Engineer: This site on a Gammaproteobacteria thioesterase mixes acidic helical surfaces with exposed hydrophobic side chains. How does a nanobody accommodate both?

The target is: MKEKFPYPGNPVKVTPEMCDMNGHMNVADYARIFDDGSGELYNDMGFGQEYFKKGFSCFTLEMNIQYLEELLEGQTAFPYYRIIDINPKLIHYGGILLTNEGKLSATNEQMLVHIDMSKRKSSEMPEEMYNNLKLMCEEHNKSGGVDFDLRLKIKK

The starting binder is: EVQLLESGGGLVQPGGSLRLSCAASGFPFYLRTRYWVRQAPGKGPEWVSTIGFSSILKYYADSVKGRFTISRDNSKNTLYLQMNSLRAEDTAVYYCAKDIFEGRIQIEDYRGQGTLVTVSS

Analyst: Every structure and change in binding here is predicted rather than measured. Numbering runs sequentially along each chain, and each round mutates the reference, the best binder so far.

Engineer: How does Ile56Leu/Tyr59Asn in CDR2 affect recognition?

Analyst: Predicted recognition suffers greatly. Ile56 originally rests against target Glu128, Asn131 and Asn132, and Tyr59 against target Glu50. The variant cannot be placed reliably, and neither mutation can be blamed alone.

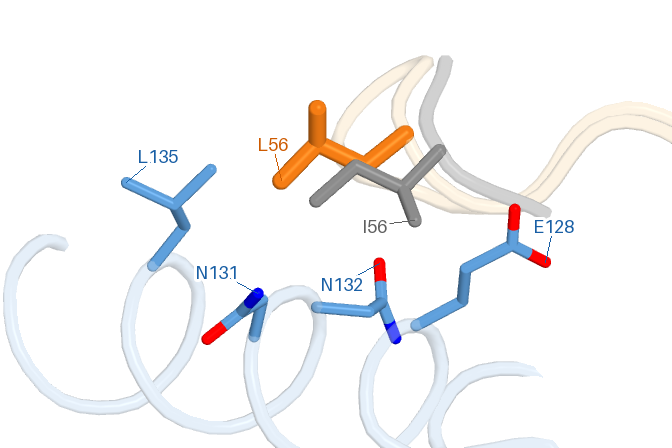
Ile56Leu is shown with the old side chain gray, the new orange, and target Glu128, Asn131, Asn132 and Leu135 blue. Each close-up shows one of several predicted models, with close polar atoms joined by dashes; the text goes by what most predictions agree on, which may be fewer bonds.

Engineer: Does Asp99Gly in CDR3 bind more poorly than the reference?

Analyst: No, it is predicted to bind more strongly and becomes the reference. Both residues only graze target Glu40, while binder Arg104 gains contact with target Gly39. Removing a carboxylate may ease repulsion.

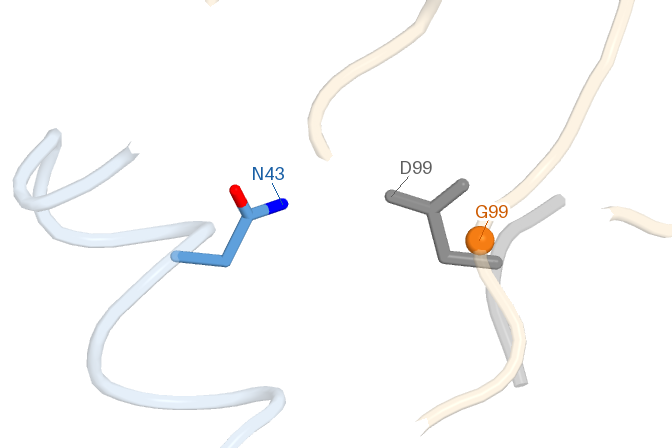
Asp99Gly is shown with target Asn43.

Engineer: Is Gly99Glu favourable or unfavourable?

Analyst: Strongly unfavourable in the prediction. Glutamate hydrogen-bonds to target Asn43, but restoring negative charge near target Glu40 probably outweighs that. Glycine stays.

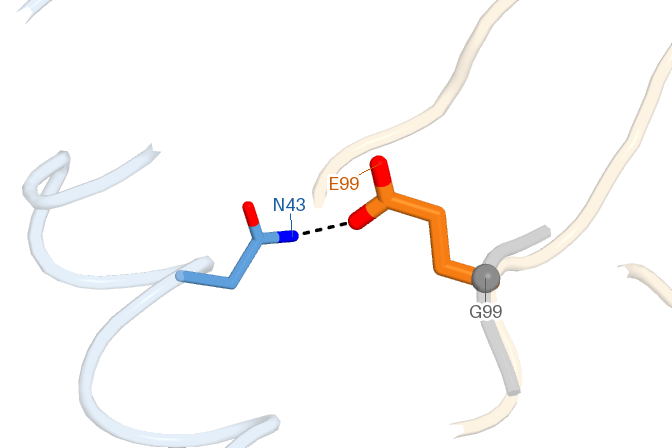
Gly99Glu is shown with target Asn43.

Engineer: Does Tyr30His/Leu31Arg in CDR1 strengthen, weaken or preserve binding?

Analyst: It weakens it greatly, by this estimate. Position 30 loses its hydrogen bond and packing with target Glu139. Arg31 forms a salt bridge there, where leucine hardly reaches, but binder Arg32 loses its bridge to target Asp44. The mutations' effects cannot be separated.

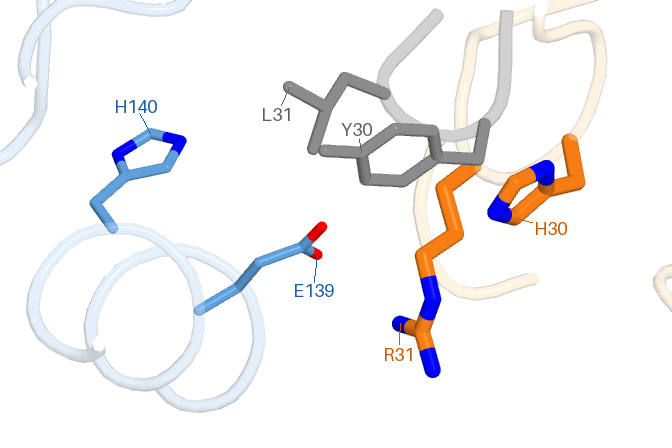
Tyr30His/Leu31Arg is shown with target Glu139 and His140.

Engineer: What does Leu57Phe in CDR2 do to recognition?

Analyst: Modelled recognition suffers badly. Either side chain lies against target Glu128, Met129 and Asn132, but binder Trp47 and Tyr59 lose contact with target Glu50. The bulkier ring may displace its neighbours.

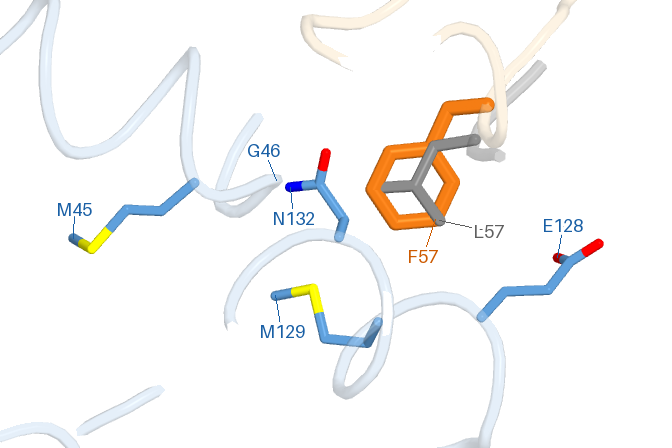
Leu57Phe is shown with target Glu128, Met129 and Asn132.

Engineer: Is Thr33Ser/Phe101Tyr, spanning CDR1 and CDR3, a poorer binder?

Analyst: No, predicted binding is comparable, so the reference stands. Serine keeps threonine's hydrogen bonds to target Asp44. Tyrosine keeps the ring against target Glu40 and Asn43, adding a hydrogen bond to the latter.

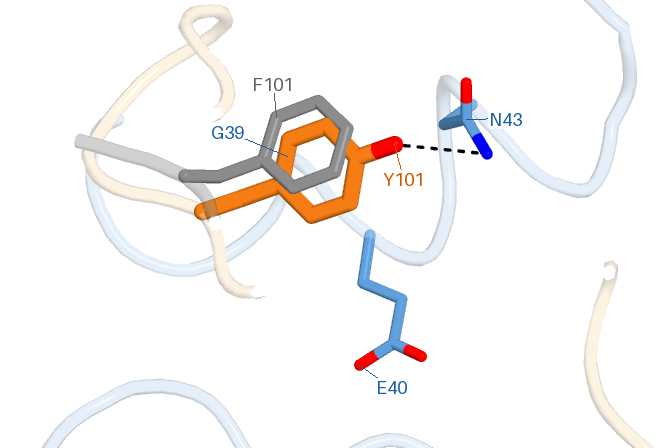
Phe101Tyr is shown with target Gly39, Glu40 and Asn43.

Engineer: State whether Arg104Lys in CDR3 is favourable or unfavourable.

Analyst: Neither; it is computed to be neutral, and arginine stays. Lysine retains the salt bridge to target Asp35 and contact with target Tyr42, which plausibly explains the tie.

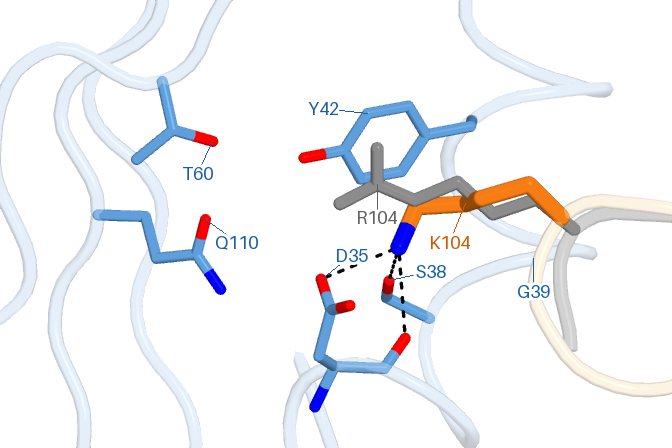
Arg104Lys is shown with target Asp35, Ser38, Gly39 and Tyr42.

Engineer: What is your estimate for Lys98Tyr in CDR3?

Analyst: Predicted binding weakens. Lysine pairs with target Glu40, whereas tyrosine finds no lasting partner. Binder Arg32 also loses its hold on target Tyr7 and Asp44, so the cost may be partly indirect.

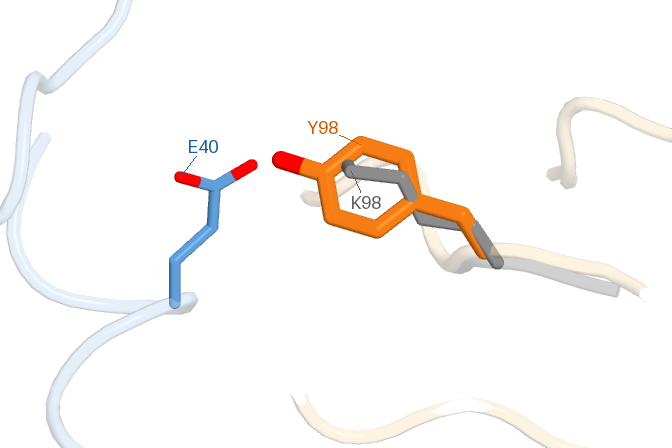
Lys98Tyr is shown with target Glu40.

Engineer: How does recognition respond to Phe53Trp/Asp109Leu?

Analyst: It improves in the prediction, and both mutations carry forward. In CDR2, tryptophan keeps the packing against target Leu135 and Met136 and adds a hydrogen bond to target Asn132. CDR3 position 109 makes no stable contact either way, though shedding negative charge may suit this acidic site. Either mutation could be responsible.

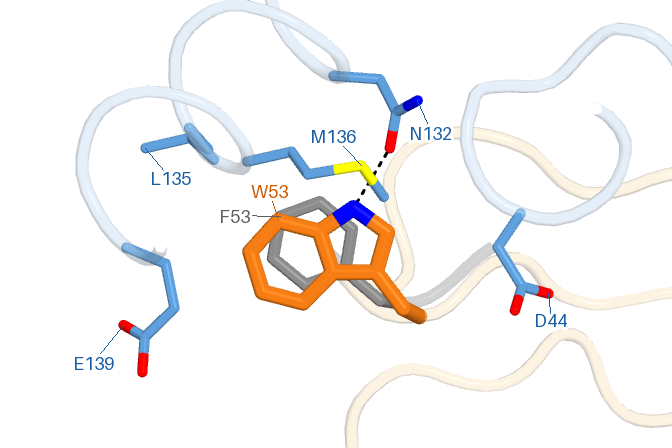
Phe53Trp is shown with target Asn132, Leu135 and Met136.

Engineer: Does Arg32Trp/Arg104Gly bind more poorly than this reference?

Analyst: Yes, far more poorly, as modelled. In CDR1, Arg32 bridges target Glu40 and Asp44, while tryptophan merely brushes the latter. Gly104 gives up arginine's contacts with target Asp35, Gly39 and Tyr42. Losing these charge pairs probably hurts, in unknown shares.

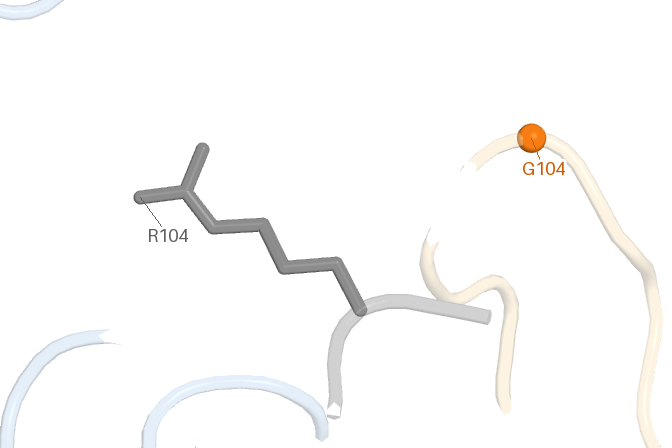
Arg104Gly is shown with the old binder laid onto the new pose and no target residue near enough to draw.

Engineer: Is Ser54Arg in CDR2 favourable or unfavourable?

Analyst: Unfavourable, by prediction. A hydrogen bond to target Asn132 gives way to a salt bridge with target Glu139, and binder Ile56 loses contact with target Asn131. A small side chain may fit better.

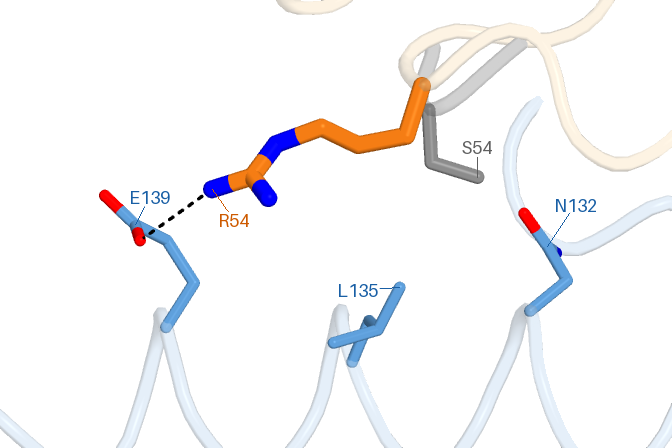
Ser54Arg is shown with target Asn132, Leu135 and Glu139.

Engineer: Would Leu57Tyr strengthen, weaken or preserve binding?

Analyst: It is expected to weaken it greatly. Tyrosine keeps leucine's partners and hydrogen-bonds to the backbone of target Met129, yet binder Trp47 again parts from target Glu50. Both rings tried here seem too bulky.

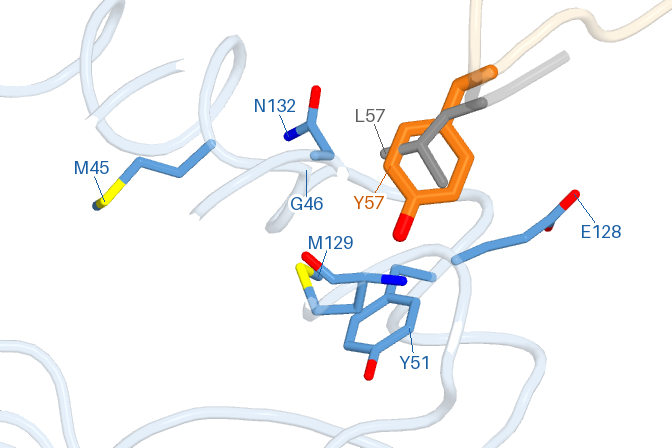
Leu57Tyr is shown with target Glu128, Met129 and Asn132.

Engineer: What effect does Arg34Met in CDR1 have on recognition?

Analyst: Predicted recognition improves, making this the reference. Neither residue touches the target steadily, so the effect is presumably indirect. Binder Thr33 gains a hydrogen bond to the backbone of target Asn43, and binder Thr50 gains one to target Glu50.

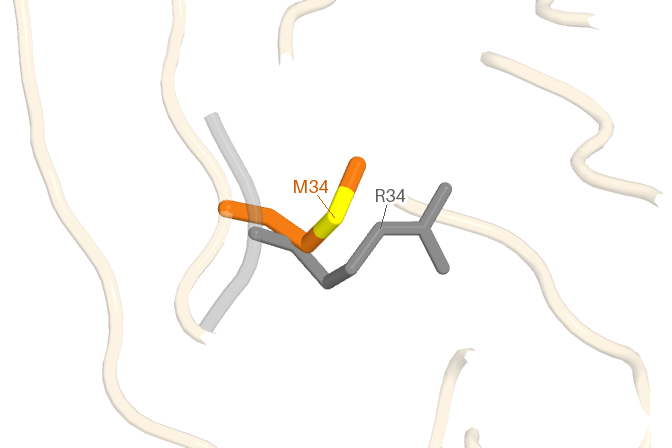
Arg34Met is shown with no target residue near enough to draw.

Engineer: Is Trp53Phe/Ser54Asn a weaker binder?

Analyst: Yes, in the prediction. Of tryptophan's target partners, Asn132, Leu135, Met136 and Glu139, phenylalanine keeps only Met136. Asn54 hydrogen-bonds to target Asn132, which serine now only skims. The lost packing may explain it, though this round isolates neither mutation.

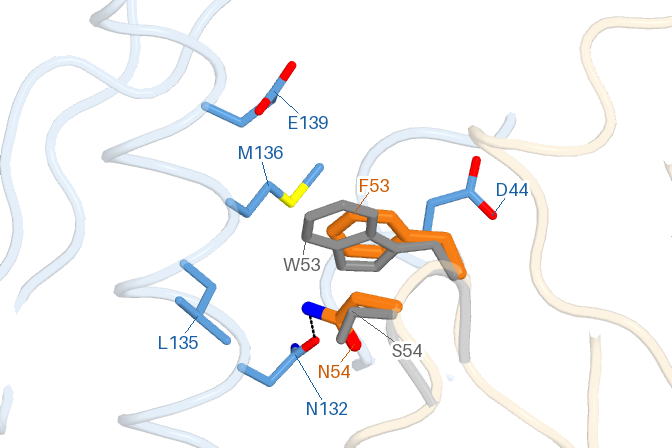
Trp53Phe/Ser54Asn is shown with target Asn132, Leu135, Met136 and Glu139.

Engineer: State whether Leu31Asp is favourable or unfavourable.

Analyst: Strongly unfavourable, as computed. Leucine now sits against target Tyr7 and Pro8, and the variant has no dependable pose. A carboxylate probably suits those rings poorly.

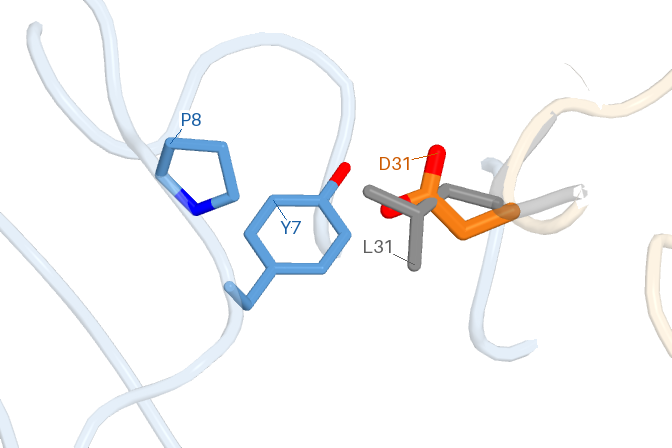
Leu31Asp is laid onto the earlier design's pose, with target Tyr7 and Pro8.

Engineer: What is your estimate for Leu31Glu?

Analyst: Predicted binding weakens greatly, again without a reliable pose. Extra length does not rescue the charge, suggesting that target Tyr7 and Pro8 prefer a nonpolar neighbour.

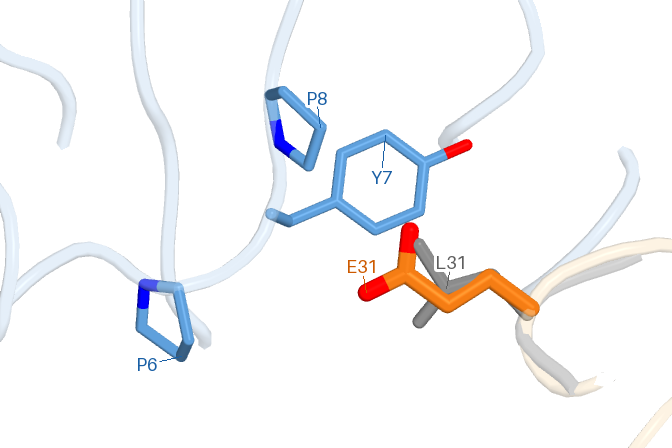
Leu31Glu is laid onto the earlier design's pose, with target Pro6, Tyr7 and Pro8.

Engineer: How does Arg104Asn affect recognition?

Analyst: Modelled recognition is essentially unchanged, so arginine stays. It contacts target Asp35, Ser38 and Tyr42, while asparagine hydrogen-bonds to the backbone of target Asp35 and touches target Gly39. Positive charge appears dispensable here.

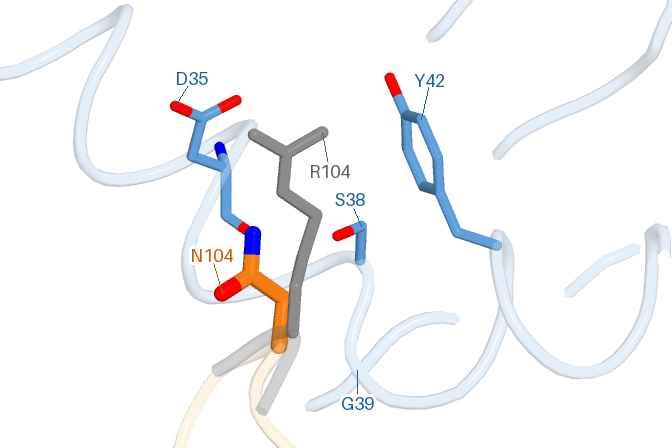
Arg104Asn is shown with target Asp35, Ser38, Gly39 and Tyr42.

Engineer: Which design is best overall?

Analyst: Arg34Met/Phe53Trp/Asp99Gly/Asp109Leu, predicted to bind far better than the start, with a confidently modelled interface.

Its sequence is: EVQLLESGGGLVQPGGSLRLSCAASGFPFYLRTMYWVRQAPGKGPEWVSTIGWSSILKYYADSVKGRFTISRDNSKNTLYLQMNSLRAEDTAVYYCAKGIFEGRIQIELYRGQGTLVTVSS

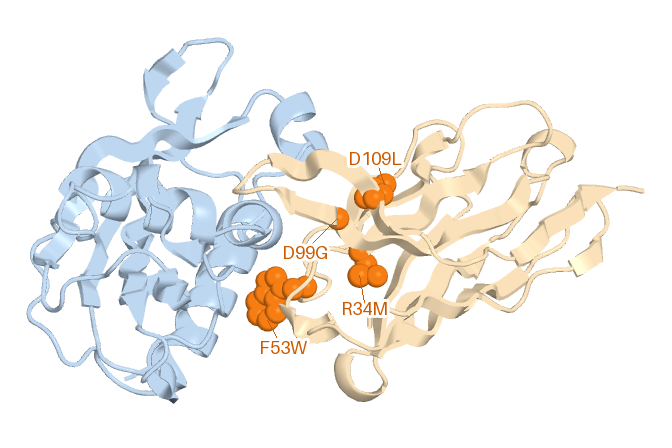
The final complex is shown with the target pale blue, the binder pale orange and the side chains that differ from the start as orange spheres.

Engineer: What does this target want from a binder?

Analyst: The predictions favour well-fitted nonpolar side chains: Leu31 against target Tyr7 and Pro8, and Leu57 against target Met129. Paired mutations also suggest Trp53 over target Leu135 and Met136, Arg32 bridging target Glu40 and Asp44, and keeping Ile56 and Tyr59. Elsewhere on the binder, they favour glycine at 99, methionine at 34, serine at 54 and lysine at 98. Position 33 appears to accept either small hydroxyl residue, 101 phenylalanine or tyrosine, and 104 arginine, lysine or asparagine.

They disfavour carboxylates at binder positions 31 and 99, aromatic rings at 57 and arginine at 54, even where such a mutation adds a hydrogen bond or salt bridge.